# Nanobody variants against a CinA C-terminal domain protein

The starting design was a nanobody modelled against helices and loops of a CinA C-terminal domain-containing protein from Bacillota.

Starting nanobody: ELQLVESGGGLVQAGGSLTVSCAASGSLSSYRATGWSRQAPGKERELVAEINRKGKTNYADTVKGRFTISRDNAKNTLYLQMNSLKPEDTAMYYCAAGDVFGFDLNAYVYWGQGTQVTVSG

Target: MIKEIVKICGLSKEEILSKLKVFEGFGVDFSVEENCLDATITMTSDASRDVFETVKSRVYNVFEEEVYSASEGSLEEIAARLLRMNNRTLAVGESLTGGEICSRLTSIAGISANFYEGIVCYNRASKVERLGVPKSVLADYGAVSRETAYAMVKGLCKRPVDIALATTGLAGPTGDEGKPVGLVYIAVGGGEFITVFERRFSGSRNEIRTATSNVALFYLIRYLKGDILRL

Predicted structure:
């Protein structure tokens, strides 16, 4: 019996299972474990290696943008490995995620070689004072905005780091600034190039915070792999 | 089944240079990761260099700045240029192709038989 995994981020269990339906009847069984958009697809088969590899190749094509690993390992473990392999240093600014990204990164032994600083800049004033987010950006666009996420990364890049990662968003249970619960912005970049992602997550307050943390670490991984181009 | 055949290994003096090549029976650009590993006597196999479809590279710390991976998609050939060679670089060098770029040995599915590089002095 062949058993292999693929780890993906950014899709719900329901979305993954829906996309896997096209592979029914080809001699490969799928199971999906998913938590807050971080998922493991387990592929098992009694078929020949050739049949298995054919189905696996098609699975990778379906989930090309979401795949981050072919083996066991957490998002933070893989991010830490890529930071080390690329000899890059990181600063993180968290709002709604409340330190979850920093906590996960610092759980990795040896991370101090690559992780410079994490800041939980939860209050508007803290974003101004600690990260230099312009008061006008907060006034014009609010704390949960593409412009604020961009400015948070720009401020983090004033540290002696190669890469910055920032999160801001609405974990709920109520909305704010005329914006819906689950609206989040994740920014990643270095030097002159910063990419900002807008997402809408569902669930409880803590589920939104964890989904944001998972997806932020996934975007960092993609950035380190060269998959997030300077747009 | 993708077949990978390495060549270009040999004996070289410390400080010297050598390029190893890997000819593939199919399109290397179909794989999300292609790379080189090495295995010294009594040691575990380790990744040395890898390159993704967009040309992004990763290197082991022990070879960074001395080794350069490159790919010629028209010839389906992967290269490893090795400069400033040290006795510690002595190993069997294996070409590989795999499913996920990220410096993860377990992501490599297809392997060549290897080419020996021996650095004396």
């Amino acid at each position: 019996m062949i058993k292999e995994i693929v780890k993906i981020c950014g899709l719900s269990k329901e979305e993954i299972l829906s996309k896997l339906k096209v592979f029914e009847g080809f001699g490969v069984d799928f199971s999906v474990e998913e938590n807050c958009l971080d998922a493991t697809i387990t592929m098992t088969s009694d078929a020949s290696r050739d049949v298995f590899e054919t189905v696996k190749s098609r699975v990778y094509n379906v989930f090309e943008e979401e795949v981050y690993s072919a083996s066991e390992g957490s998002l933070e473990e893989i991010a830490a490995r890529l930071l080390r392999m690329n000899n890059r240093t990181l600063a993180v600014g968290e709002s709604l995620t409340g330190g979850e990204i920093c906590s996960r990164l610092t759980s990795i032994a040896g991370i101090s070689a690559n992780f410079y600083e994490g800041i939980v800049c939860y209050n508007r004033a803290s974003k101004v004072e600690r990260l230099g987010v312009p008061k006008s950006v907060l006034a014009d666009y609010g704390a949960v905005s593409r412009e604020t996420a961009y400015a948070m990364v720009k401020g983090l890049c004033k540290r002696p780091v190669d890469i910055a990662l920032a999160t801001t968003g609405l974990a709920g249970p109520t909305g704010d600034e005329g914006k819906p619960v689950g609206l989040v912005y994740i920014a990643v970049g270095g030097g002159e190039f910063i990419t900002v992602f807008e997402r809408r997550f569902s669930g409880s307050r803590n589920e939104i915070r964890t989904a944001t943390s998972n997806v932020a670490l996934f975007y960092l991984i993609r950035y380190l792999k060269g998959d997030i181009l300077r747009l | 089944e993708l077949q990978l055949v390495e060549s270009g290994g040999g004996l070289v003096q410390a400080g010297g240079s050598l390029t190893v090549s890997c000819a593939a029976s199919g399109s290397l650009s179909s794989y999300r990761a292609t790379g080189w590993s090495r295995q010294a006597p009594g040691k575990e196999r380790e990744l040395v260099a890898e390159i993704n479809r967009k040309g992004k590279t990763n290197y082991a710390d022990t070879v960074k700045g001395r080794f350069t991976i490159s790919r010629d998609n028209a010839k389906n050939t992967l290269y490893l240029q090795m400069n400033s060679l040290k006795p510690e670089d002595t190993a069997m060098y294996y070409c590989a192709a795999g499913d996920v770029f990220g410096f993860d040995l377990n992501a490599y599915v297809y392997w060549g038989q290897g080419t020996q590089v021996t650095v004396s002095g």

All structures and binding changes described here were computed, not measured. Numbering is sequential along each chain and follows no antibody scheme.

The binder's CDR3 lay across target Y60, the S69 to S71 loop, R81, M85 and K225. CDR2 reached target E64, N86 and the stretch from K225 to D227, while framework D61 formed a salt bridge with target R84. Each trial modified the best design so far, called the parent.

## Trial 1

Mutating R to S at position 32 decreased predicted affinity, and the parent stayed. This CDR1 arginine had only grazed target Y60 and E64, and the variant could not be placed reliably, so the contacts left the loss unexplained.

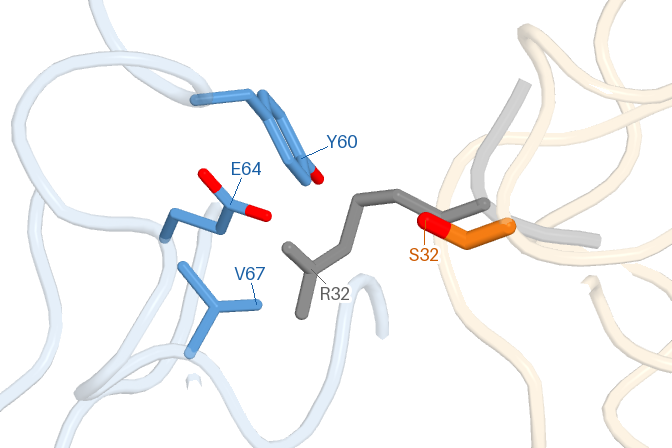
R to S at position 32, with the old side chain gray, the new one orange, and target Y60, E64 and V67 blue. These views use one predicted model apiece and draw its polar contacts as dashes; the text follows the consensus of the predictions, so the two can differ.

## Trial 2

D to K at position 99 was predicted to stabilize the complex and was kept. The CDR3 aspartate had formed a salt bridge with target K56 and rested against Y60. Lysine gave up the bridge but still met target Y60 and hydrogen-bonded to S57, perhaps thanks to its longer reach. Binder D104 also gained hydrogen bonds along target S69 to S71, although binder V100 lost contact with target A70.

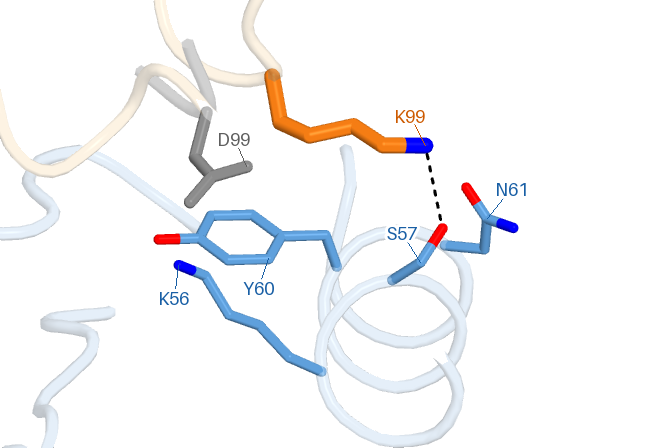
D to K at position 99, beside target K56, S57, Y60 and N61.

## Trial 3

Together, K to E at position 54 and N to G at position 106 were expected to reduce affinity, and neither was retained. In CDR2, glutamate lost the lysine's hydrogen bond to the target G226 backbone. In CDR3, glycine traded contacts with target A70 and S71 for a backbone hydrogen bond to K56. Binder K99 also lost its bond to target S57. Either mutation could have been responsible.

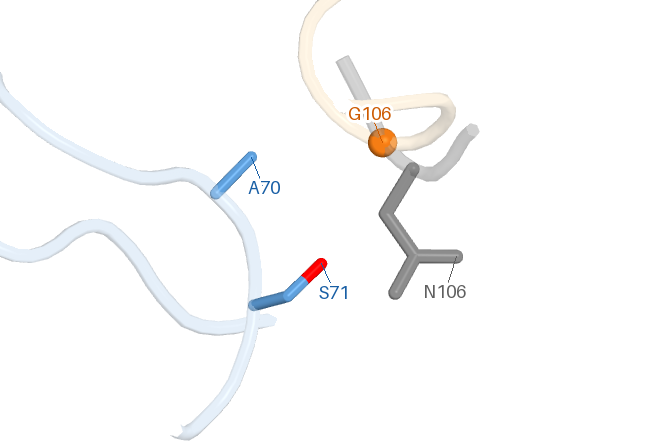
N to G at position 106, near target A70 and S71.

## Trial 4

Predicted affinity decreased sharply with F to L at position 101, leaving the parent unchanged. The CDR3 phenylalanine had lain against target K225 and bonded to it through the binder backbone. The variant had no dependable modelled placement; leucine may have fitted that lysine less well than the flat ring.

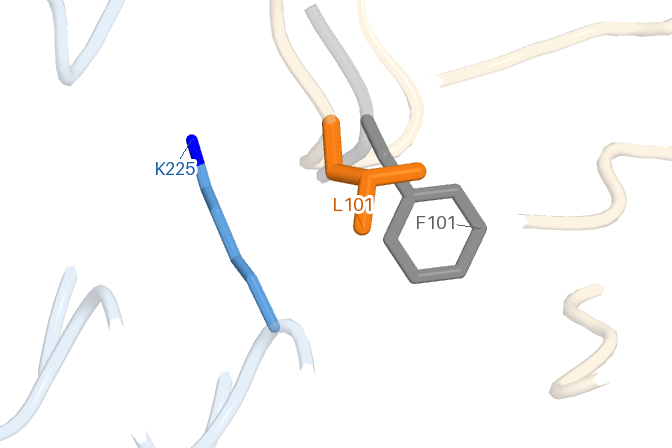
F to L at position 101, next to target K225.

## Trial 5

K to H at position 54 was expected to enhance affinity and became part of the parent. Histidine preserved the hydrogen bond to the target G226 backbone, packed against that glycine and added a hydrogen bond to target D227. A compact polar ring probably suited this loop by combining packing with hydrogen bonding.

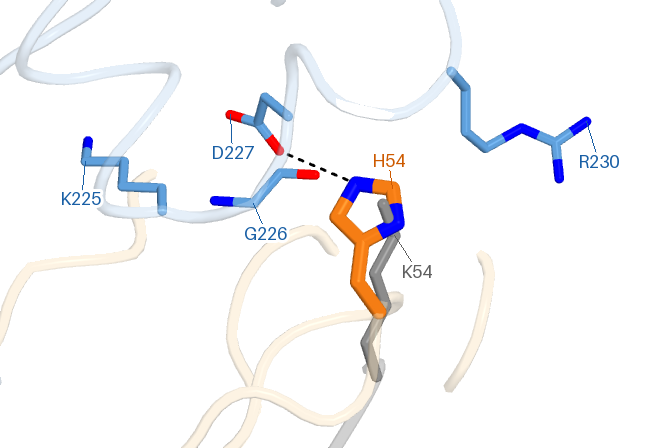
K to H at position 54, with target K225, G226, D227 and R230.

## Trial 6

Combining S to D at position 30 with D to R at position 104 was predicted to destabilize the complex severely, and both were dropped. S30 in CDR1 had made no lasting contact, whereas D104 in CDR3 had hydrogen-bonded to target S69, A70 and S71. No reliable arrangement emerged for the variant. Replacing a short hydrogen-bond acceptor with a long, positive donor was the likelier cause, though the mutations were not separated.

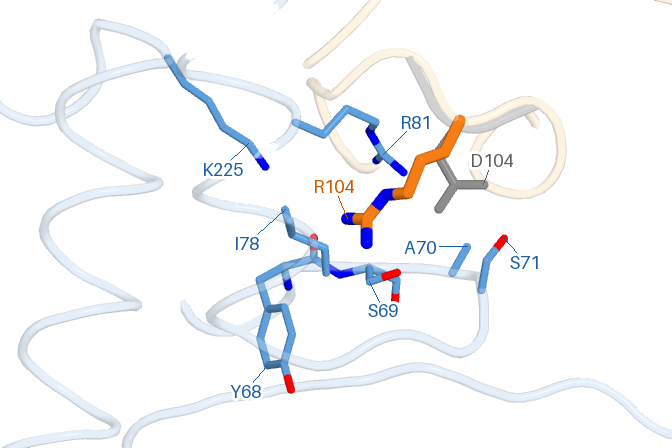
D to R at position 104, overlaid on the parent's pose near target S69, A70, S71 and R81.

## Trial 7

With R to K at position 32, predicted affinity increased, giving a new parent. Lysine kept the arginine's packing against target E64 and the hydrogen bond to its backbone, but lost a salt bridge to target D227. Framework K64 gained a bond to the target M85 backbone. Unlike serine, lysine presumably retained enough reach, but its advantage over arginine was not obvious from the contacts.

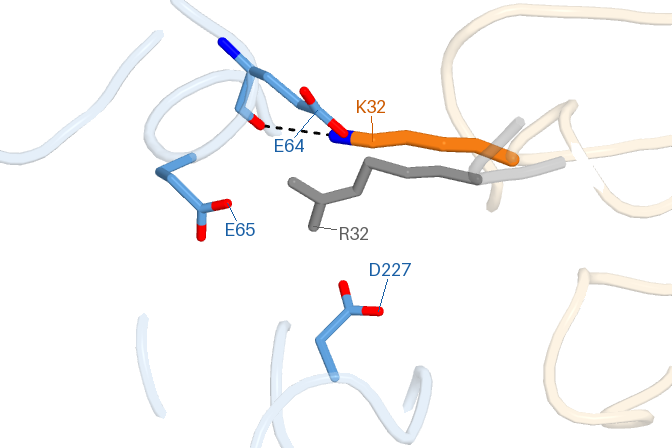
R to K at position 32, alongside target E64, E65 and D227.

## Trial 8

N to V at position 58 was expected to reduce affinity greatly and was discarded. Both side chains at this CDR2 position rested on target M85. Binder H54 lost its packing against target G226, while binder V100 gained contact with target V67. These small shifts did not account for so large a loss.

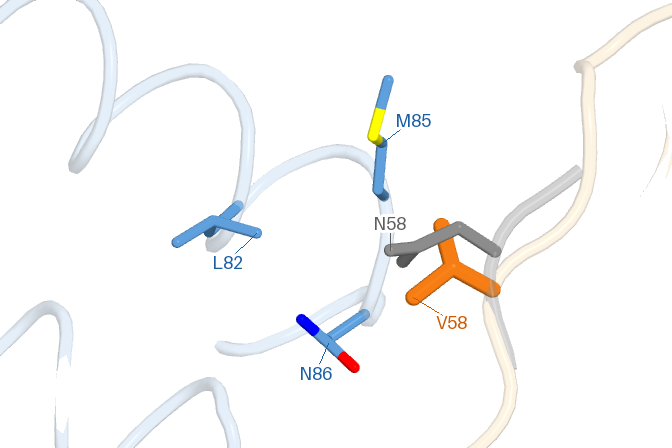
N to V at position 58, near target L82, M85 and N86.

## Trial 9

Pairing H to Y at position 54 with A to F at position 107 decreased predicted affinity steeply, so the parent stood. Binder H54 had engaged target G226 and D227, while A107 in CDR3 had merely brushed target A70. Either larger side chain might have crowded the interface, but the variant's placement was too uncertain to tell.

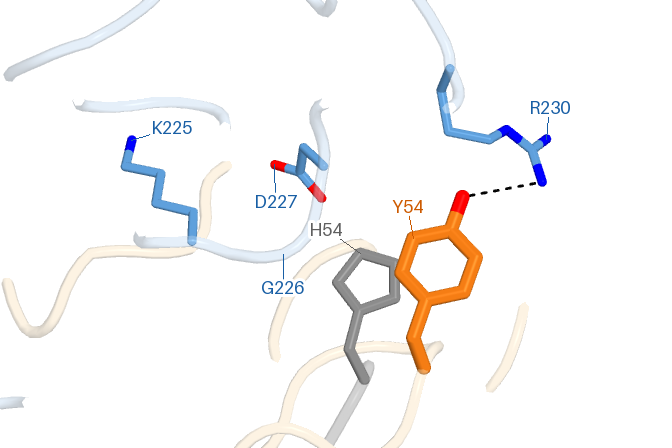
H to Y at position 54, beside target K225, G226, D227 and R230.

## Trial 10

N to F at position 52 plus K to R at position 99 was predicted to destabilize the complex strongly, and neither was kept. N52 in CDR2 had hydrogen-bonded to the target K225 backbone, which a phenylalanine side chain cannot do. Arginine may also have disturbed the fit of binder K99 at target S57 and Y60. With no trustworthy model of the pair, the cause remained open.

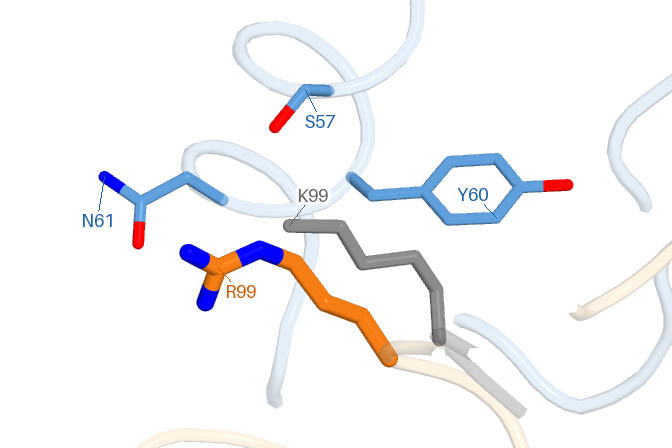
K to R at position 99, with target S57, Y60 and N61.

## Trial 11

K to Q at position 56 together with V to L at position 100 increased predicted affinity, and both were carried forward. In CDR2, glutamine removed a positive charge near target R88, kept the bond to the L224 backbone and added one to the G226 backbone, while losing contact with N86 and K225. In CDR3, leucine lay against target V67, Y68 and S69 instead of Y60. Reduced repulsion, broader packing or both apparently outweighed the losses, which included bonds from binder H54 to target D227 and binder K64 to target M85.

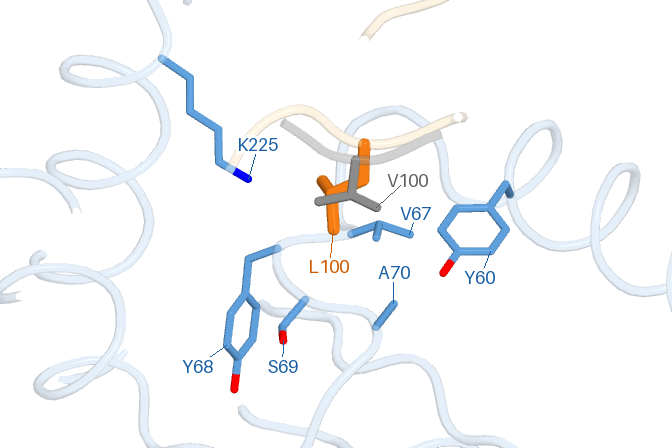
V to L at position 100, among target Y60, V67, Y68 and S69.

## Trial 12

D to A at position 104 was expected to reduce affinity substantially and was not adopted. The aspartate's hydrogen bonds to target S69, A70 and S71 vanished, leaving only a glancing contact with A70. Binder N106 also lost its bond to target S71. New packing elsewhere seemingly could not replace this polar network.

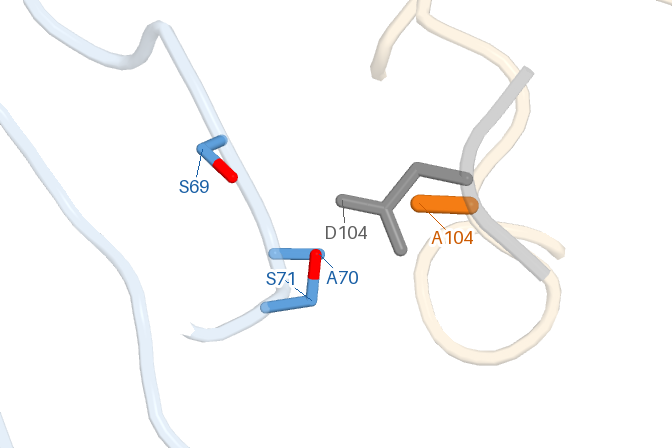
D to A at position 104, next to target S69, A70 and S71.

## Trial 13

A large decrease in predicted affinity followed N to T at position 106, and the parent was retained. Threonine still bonded to target S71 and gained hydrogen bonds with K56 and A70, but no longer packed against A70. Binder D104 lost its bond to target S69, suggesting that the branched side chain unsettled the neighbouring network.

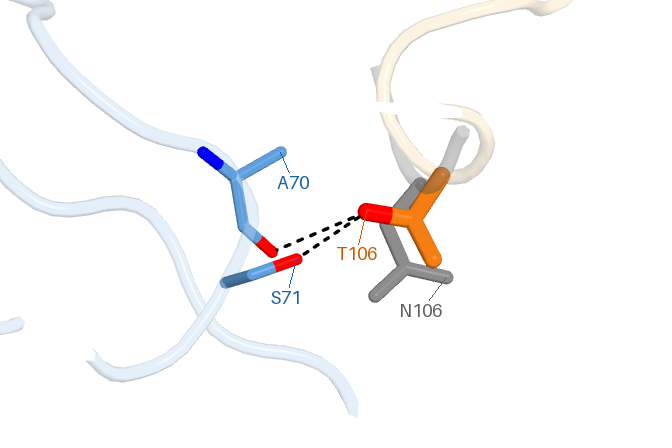
N to T at position 106, beside target A70 and S71.

## Trial 14

F to D at position 101 with V to L at position 109 was predicted to stabilize the complex, and both were kept. Aspartate preserved the phenylalanine's contacts with target K225 and added a salt bridge to it, despite lying near the negative target D227. In CDR3, valine had scarcely reached target E53, whereas leucine settled against K56, S57 and Y60. Binder R53 and H54 also gained polar contacts with target D227. Either mutation, or both, could have supplied the benefit.

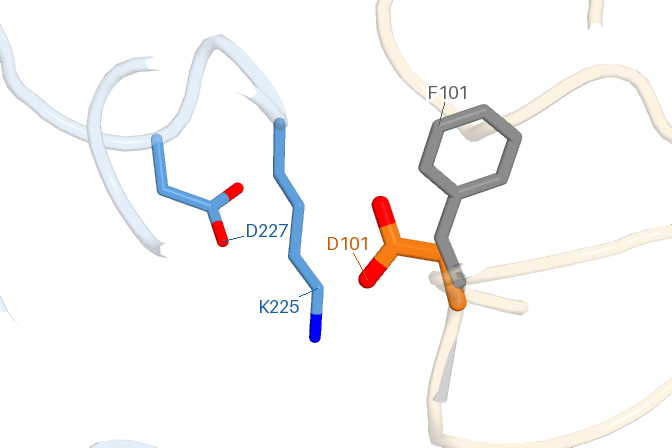
F to D at position 101, near target K225 and D227.

## The best design and what the target favors

Trial 14 produced the best design, with predicted affinity far above that of the start.

Final nanobody: ELQLVESGGGLVQAGGSLTVSCAASGSLSSYKATGWSRQAPGKERELVAEINRHGQTNYADTVKGRFTISRDNAKNTLYLQMNSLKPEDTAMYYCAAGKLDGFDLNAYLYWGQGTQVTVSG

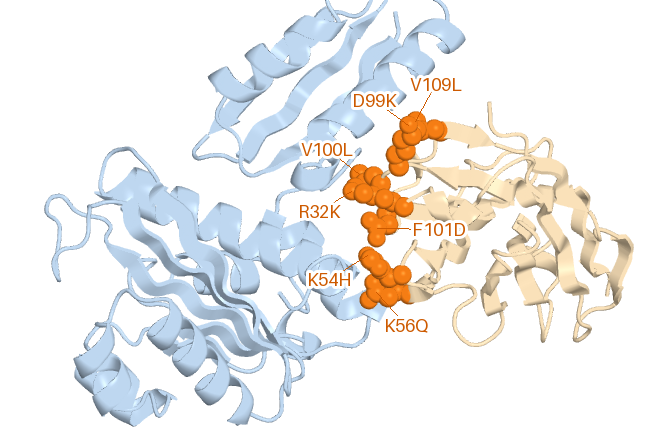
The final complex, with the target pale blue, the binder pale orange and side chains that differ from the start as orange spheres.

In CDR3, the predictions favored short polar side chains, D104 and N106, against the target's S69 to S71 loop, and lysine at 99 beside target S57 and Y60. Leucines at 100 and 109 packed around target Y60, and D101 paired with target K225, though each arrived alongside another mutation. In CDR2, the favored design used polar N52, H54 and Q56 to bond to the target backbone from L224 to G226, with N58 against target M85. In CDR1, lysine at 32 fared best beside target E64.

The predictions argued against serine at binder position 32 and, more strongly, valine at 58, leucine at 101, alanine at 104 and threonine at 106. Bulky aromatics at 52, 54 or 107 and arginine at 99 or 104 also looked risky, but were tested only in pairs.